Researcher: The surface this binder covers is a largely hydrophobic stretch of helices, with a few polar side chains among them, on a hemolysin-III family protein from Eurotiomycetidae. The minibinder has 72 residues and lays two helices against it.

The target is: MALYQRLSRSRSDGMRDQSTATNTFQPLAAVKQPRTKYRLFTATEVPLWYAHNSFLLTGYRPVTQSIRLCLESLRYLHNETVNIYSHLVPAGIAVISNGVFHLYFRNRYPTASWAGQLAFHVYLCTSILCFGISSIYHTLLCHSEDYVKLWALLDYVAIIFQTLGSFISGIYVSFYCEPGLQKLYWTMVFPPPLLFSSALFYGLLNSFSS

The starting binder is: MKKKDDDDDDDDFKEVFKIVLSYFFKVFKLMLKTLLKRVKKKKKKGGGNDDDVKKLLIFLIFFFPNFYSIIY

Structure prediction before any mutation:
Amino acid sequence: MALYQRLSRSRSDGMRDQSTATNTFQPLAAVKQPRTKYRLFTATEVPLWYAHNSFLLTGYRPVTQSIRLCLESLRYLHNETVNIYSHLVPAGIAVISNGVFHLYFRNRYPTASWAGQLAFHVYLCTSILCFGISSIYHTLLCHSEDYVKLWALLDYVAIIFQTLGSFISGIYVSFYCEPGLQKLYWTMVFPPPLLFSSALFYGLLNSFSS
Amino acid sequence: MKKKDDDDDDDDFKEVFKIVLSYFFKVFKLMLKTLLKRVKKKKKKGGGNDDDVKKLLIFLIFFFPNFYSIIY
């Protein structure tokens, strides 16, 4: 097959049809850009990077490329509503728990060691970040492919550090008055999150240098 | 046509993530085994010390939001 025919067909059939269809072919549902913010699309009416879950056939928000429009979607039902609130509510609970715990410790144990208080705050803060990042990921899922990739990556990182936070507090409490065992288990759990983050950063640098 | 560089990076990242989680789960199991052994040992001595049971229960509760995040 001639090179000109292969390149022309490849652009038409492959990436050009998909990305050009959003820009050039103007799919009928996407071109109509509903003036109401409540119109939801089917899996066939949105890009593949957005509709990759084969079990979600309907309820897709339009691709917005606007953080404001993604945030406004919290007010109506769509196929990500449950995912957003199932992470946002625990994040809110963790914020409230962190504040209540801080006030409780200062009021009840003003002279007690702050090491236990710090460990519990770390636990709750990593949980707040993890649930918060997950809710942001699901909120911004309809924004753009770059945002989906970024926030998915941040969500994986947040899960790893939430696990570390759980170990920090769990080791402190479970092996209280056993500093040898505390140090042993803390030494075992700190390196993997750091190595994971370093590998991620190195991969990002290689992506930019390419 | 497969975009090898993007797919390989994504697969490598997910593999490292799974390895790290698997390592954490092994450490979690080791700690759980240790705490369960302490509860059994103190019951045999007739101590009846609820402190070890409380430490075990608190340990499990601290990991509940973490398991929730992994599953959902």
């Amino acid at each position: 097959m001639a090179l000109y025919q292969r390149l022309s067909r490849s652009r038409s059939d492959g990436m050009r049809d998909q990305s050009t269809a959003t820009n050039t072919f103007q799919p009928l549902a996407a071109v109509k850009q509903p003036r109401t913010k409540y119109r939801l699309f089917t899996a066939t009416e949105v890009p593949l990077w957005y509709a990759h879950n084969s079990f979600l056939l309907t309820g897709y928000r339009p691709v917005t490329q606007s953080i404001r429009l993604c945030l406004e979607s919290l007010r109506y039902l769509h196929n990500e509503t449950v995912n957003i609130y199932s992470h946002l509510v625990p994040a809110g609970i963790a914020v409230i728990s962190n504040g209540v715990f801080h006030l409780y410790f200062r009021n009840r144990y003003p002279t007690a060691s702050w090491a236990g208080q710090l460990a519990f705050h770390v636990y709750l803060c990593t949980s707040i970040l993890c649930f918060g990042i997950s809710s942001i990921y699901h909120t911004l899922l309809c924004h753009s492919e770059d945002y989906v990739k970024l926030w998915a990556l941040l969500d994986y990182v947040a899960i790893i550090f939430q696990t570390l936070g759980s170990f920090i507090s769990g080791i402190y409490v479970s092996f209280y008055c056993e500093p040898g065992l505390q140090k042993l288990y803390w030494t075992m759990v700190f390196p993997p999150p750091l190595l994971f983050s370093s590998a991620l950063f190195y991969g990002l640098l290689n992506s930019f240098s390419s | 046509m497969k975009k090898k560089d993007d797919d390989d990076d994504d697969d490598d990242f997910k593999e490292v993530f799974k390895i790290v989680l698997s390592y954490f789960f092994k450490v979690f199991k080791l700690m759980l085994k240790t705490l369960l052994k302490r509860v059994k040992k103190k019951k045999k001595k007739g101590g009846g010390n609820d402190d070890d049971v409380k430490k075990l229960l608190i340990f499990l509760i601290f990991f509940f939001p973490n398991f929730y995040s992994i599953i959902y």

Modeller: The structures are computed, so every effect on binding is a prediction, not a measurement.

Researcher: In the first round, is Y72F harmful or helpful to the complex?

Modeller: Helpful, by prediction. The binder's last residue hydrogen-bonds to target H87 through its backbone either way, so the contacts don't explain why removing the hydroxyl helps. This becomes the working design, the baseline for comparison.

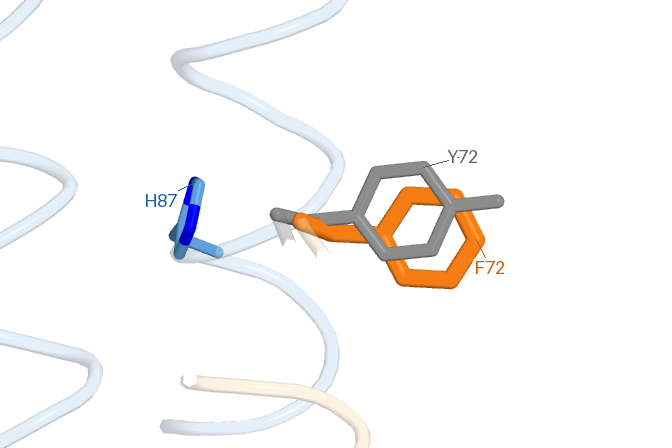
Y72F beside target H87, with the old side chain gray, the new one orange and the target blue. The close-ups each come from a single predicted structure, whose polar contacts are dashed; only those that persist from model to model count as bonds in the text.

Researcher: Will F24Y let the binder engage the target more strongly?

Modeller: No, about as strongly in the model. This helix 1 ring stays against target T163, F167 and V189, gaining a hydrogen bond to the V189 backbone but losing target I160. F24 stays.

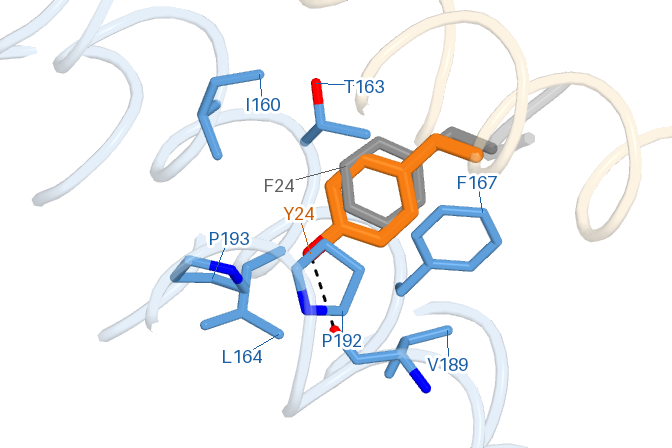
F24Y among target I160, T163, F167 and V189.

Researcher: Would you expect D9F, V16L, F17Y and S69N together to help?

Modeller: Yes, they are predicted to help. On helix 1, F9 reaches target L200 and G203, where aspartate had no steady partner, while L16 and Y17 keep their predecessors' contacts. On helix 2, N69 retains the hydrogen bond to target Q162, adds one to target H87 and meets target C130 and F131, though binder F72 loses its bond. Extra burial and a longer polar side chain may both contribute, but neither is isolated. All four are carried forward.

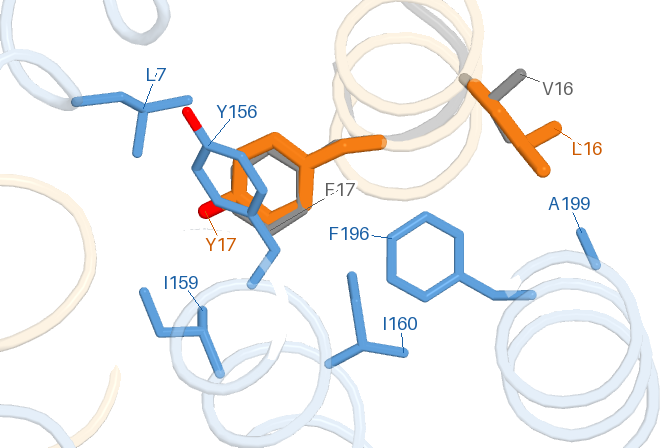
F17Y and V16L near target Y156, I159, I160 and F196.

Researcher: Does D10F harm or help the complex?

Modeller: Neither; the prediction is roughly neutral. Aspartate only grazes target K149 and L153, whereas the ring rests on both and on target A152. Elsewhere, binder V20 loses target P192 and binder D7 nears the like-charged target E145, possibly offsetting that gain. The working design is unchanged.

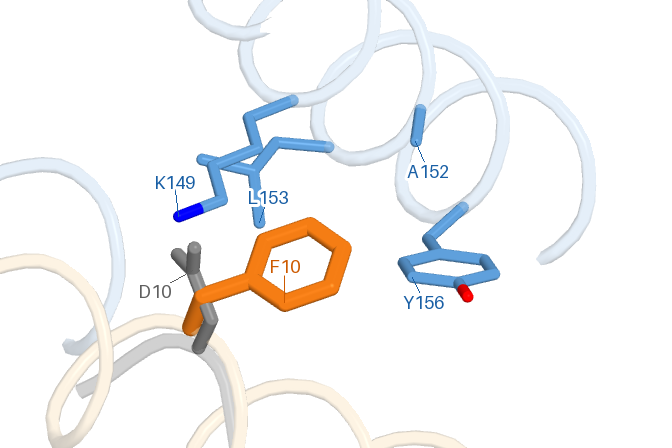
D10F beside target K149, A152 and L153.

Researcher: Will D7W, Y23L, F24W and K55L strengthen engagement?

Modeller: No, predicted strength is about the same. W24 adds target L164 and a hydrogen bond to the target V189 backbone. However, W7 gives up a salt bridge to target K149, L23 loses the hydrogen bond and packing with target M188, and L55 only skims target S174. None is kept.

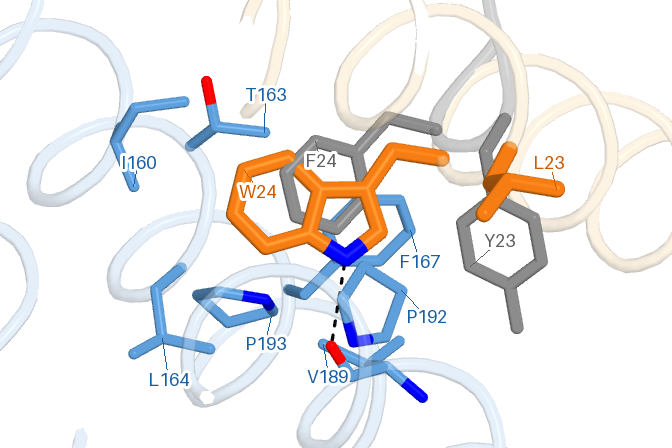
F24W and Y23L near target L164, F167, V189 and P192.

Researcher: Should N66V help the binder engage?

Modeller: No, modelled engagement seems unaffected. Valine still sits against target Q162 and T163 but cannot make asparagine's hydrogen bonds to them, suggesting those bonds bring little net benefit. N66 remains.

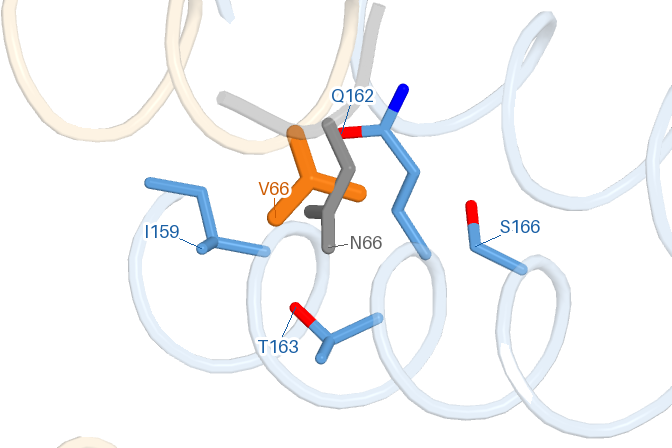
N66V beside target Q162 and T163.

Researcher: Are K2P, K18E and F72Y harmful or helpful?

Modeller: Neither, as computed. P2 loses lysine's hydrogen bond to the target S210 backbone, binder position 18 has no steady contact either way, and either ring at binder position 72 just brushes target H87 and H138. Reversing the first round's substitution shows no clear cost in this company. The set is not adopted.

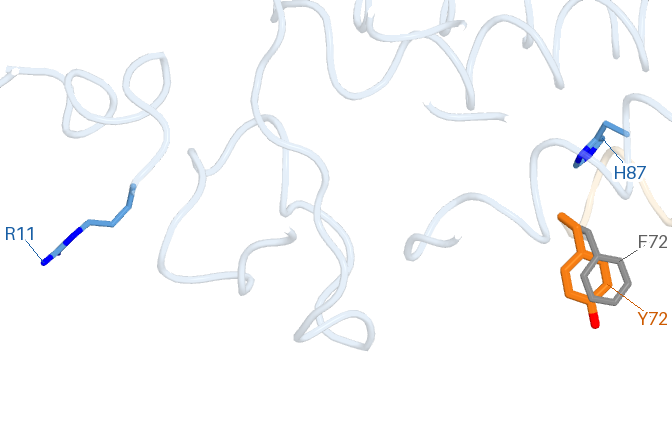
F72Y near target R11 and H87.

Researcher: Will K55R make the binder hold more strongly?

Modeller: No, it is expected to hold about as strongly. Arginine adds hydrogen bonds to the backbone of target S174 and Y176, while further along helix 2, F62 loses its backbone bond to target S166. These changes may cancel, and K55 stays.

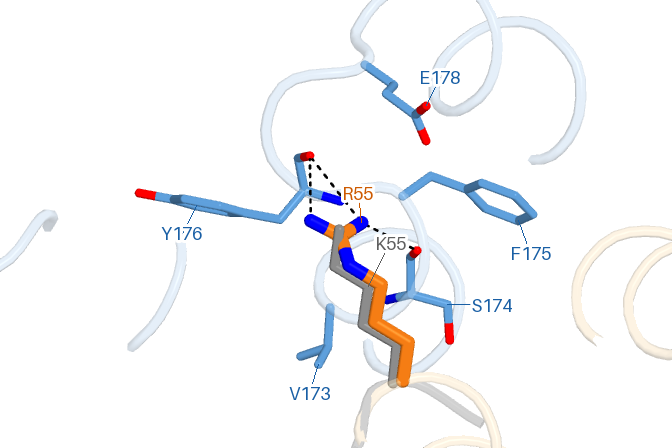
K55R beside target S174, F175 and Y176.

Researcher: Would you expect V27I to help?

Modeller: No, predicted engagement seems unchanged. The larger side chain keeps target F167 and reaches target Y185, M188 and V189, but binder F28 and L35 lose target F167 and F175, respectively. Packing may simply be redistributed. V27 is retained.

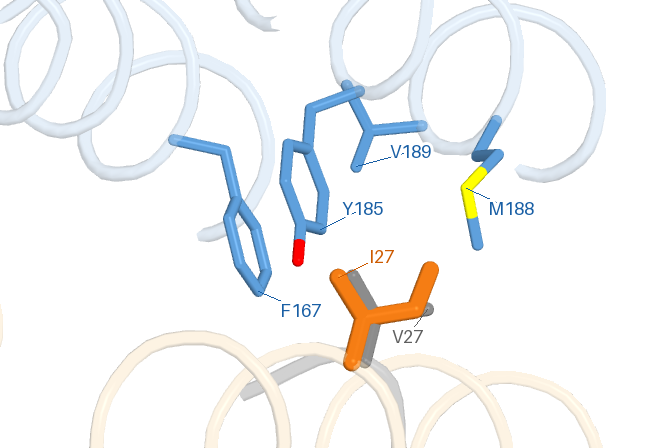
V27I among target F167, Y185, M188 and V189.

Researcher: Is combining F24L, V27I, L30M and F63H harmful or helpful?

Modeller: Roughly neutral in the model. L24 keeps most of the ring's partners, losing target P193. I27 adds target V189, M30 adds target M188, and H63 lies against target S166 and F167 as phenylalanine does. Much the same surface stays covered, and the working design stands.

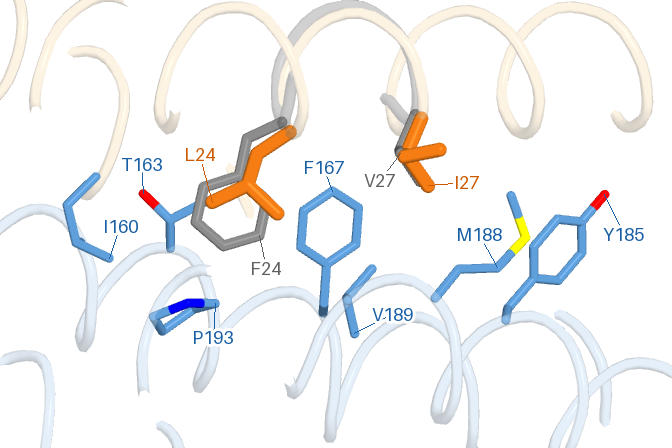
F24L and V27I near target I160, T163, F167 and V189.

Researcher: Will K18F, F24S and F63R let it engage more strongly?

Modeller: No, less strongly, by prediction. S24 loses target I160, V189 and P193 and hardly reaches target T163 and F167. R63 hydrogen-bonds to target S166 but puts a charge beside target F167, and F18 finds no steady partner. Uncovering the hydrophobic patch is a plausible cause, as is the charge; this round cannot separate them. All three are dropped.

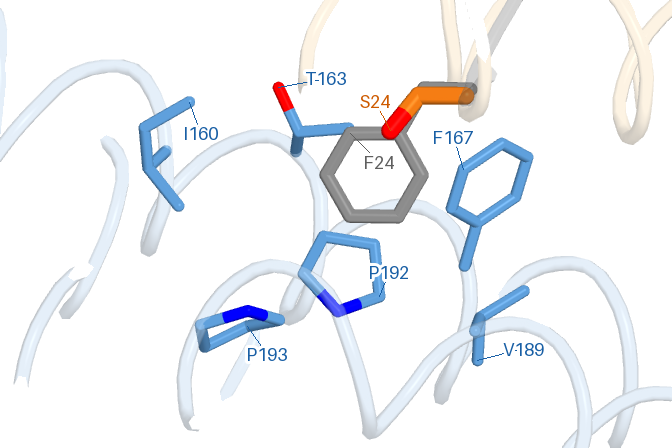
F24S among target I160, T163, F167, V189 and P193.

Researcher: Would K14W, Y17H and F62Y be expected to help?

Modeller: No, computed engagement seems unaffected. W14 leans on target Y156 as lysine does. H17 hydrogen-bonds to that residue's backbone but loses target I159, and Y62 bonds to target S169 but loses target V173. Trading packing for hydrogen bonds appears to break even, so none is kept.

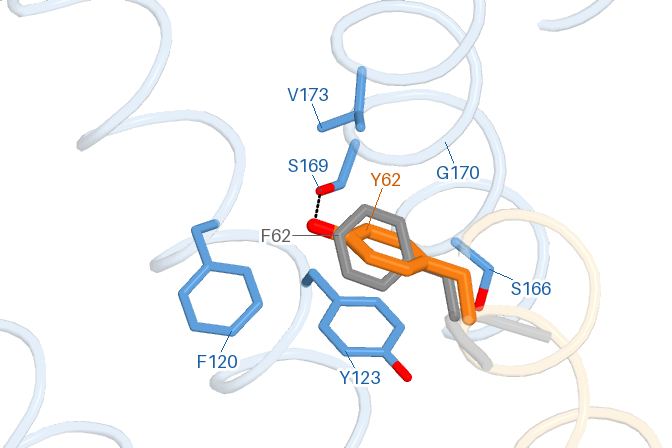
F62Y near target F120, Y123, S169 and V173.

Researcher: Do K3G, F13A, F24L and N66V harm or help the complex?

Modeller: Neither; they are predicted to be roughly neutral. G3 loses a salt bridge to target E145, A13 largely withdraws from the patch around target L153 and F196, L24 loses target P193, and V66 forfeits hydrogen bonds to target Q162 and T163. Binder F9 picks up target L153 and L204, but the contacts don't fully explain this tolerance. Nothing is carried forward.

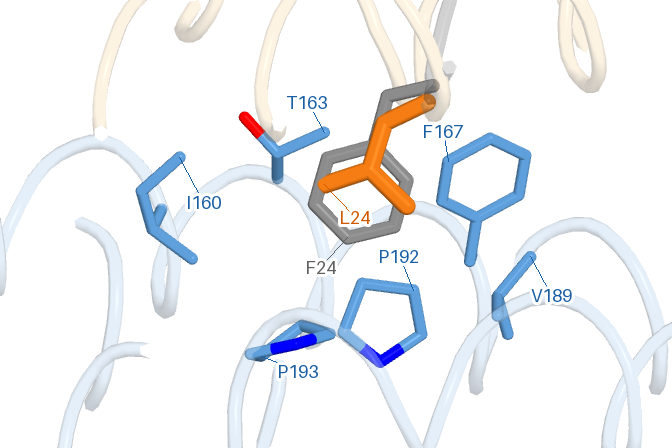
F24L among target I160, F167, V189 and P193.

Researcher: Will F13L alone give stronger engagement?

Modeller: No, modelled strength is similar. Leucine keeps target F196 and L200 while releasing target L153, Y156 and V157, again suggesting that this ring is dispensable. F13 stays in the working design.

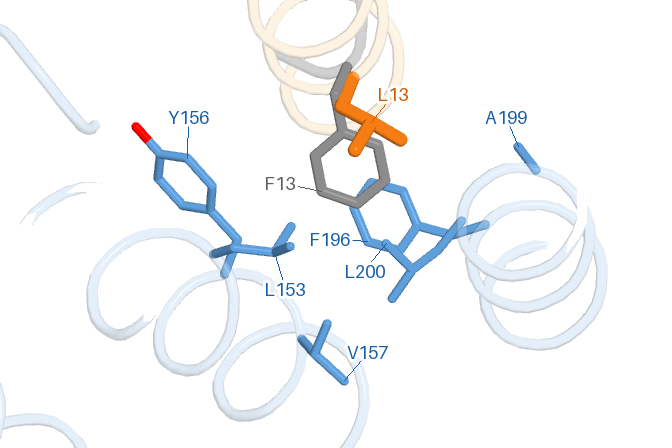
F13L near target L153, Y156, F196 and L200.

Researcher: Would you expect D10F, F59L and F62L to help?

Modeller: Yes, the prediction is that they should. F10 again covers target K149, A152 and L153. L59 settles on target G170, where phenylalanine only grazed target S174. L62 keeps target F120, Y123 and S169 but gives up target G170, V173 and the backbone bond to target S166. Since D10F alone is neutral, the leucines probably matter, by themselves or with F10, perhaps by fitting helix 2 more comfortably against the target. All three are kept.

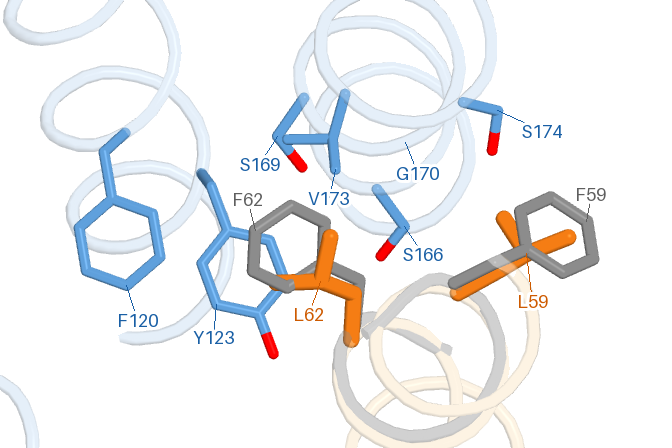
F62L and F59L near target F120, Y123, S169 and G170.

Researcher: Which design is best overall?

Modeller: The one carrying D9F, D10F, V16L, F17Y, F59L, F62L, S69N and Y72F. It is predicted to be far better than the start, with a confidently modelled interface.

Its sequence is: MKKKDDDDFFDDFKELYKIVLSYFFKVFKLMLKTLLKRVKKKKKKGGGNDDDVKKLLILLILFFPNFYNIIF

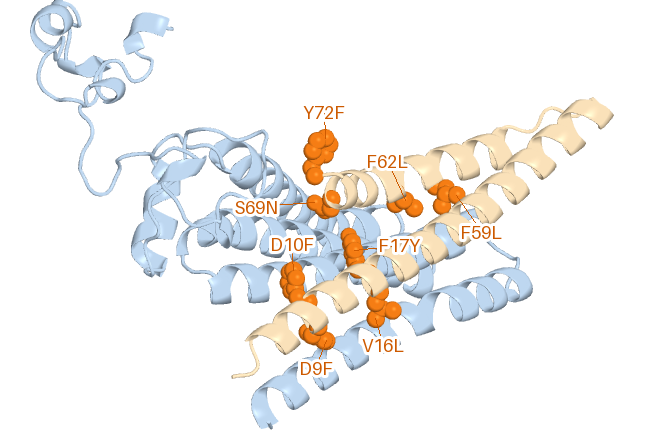
The final complex, with the target pale blue, the binder pale orange and side chains that differ from the start as orange spheres.

Researcher: What does this target want from a binder?

Modeller: The predictions favor a long hydrophobic face on helix 1. Binder F9, F10 and F13 cover the area around target L153 and L200, binder Y17 and F24 span target Y156, I160 and F167, and binder M31 meets target F175 and Y185. Binder position 24 seems to need nonpolar bulk, whether aromatic or leucine, while position 13 tolerates smaller residues.

On helix 2, they favor leucines at 59 and 62, an uncharged ring at 63, and asparagine at 69 facing the polar target H87 and Q162, although that evidence comes from combined substitutions. Phenylalanine at 72 is favored on its own in the starting binder.

They argue against pairing a small polar residue at binder position 24 with a charged one at 63, and against counting on extra hydrogen bonds alone, as those added at binder positions 24 and 55 bring no predicted gain.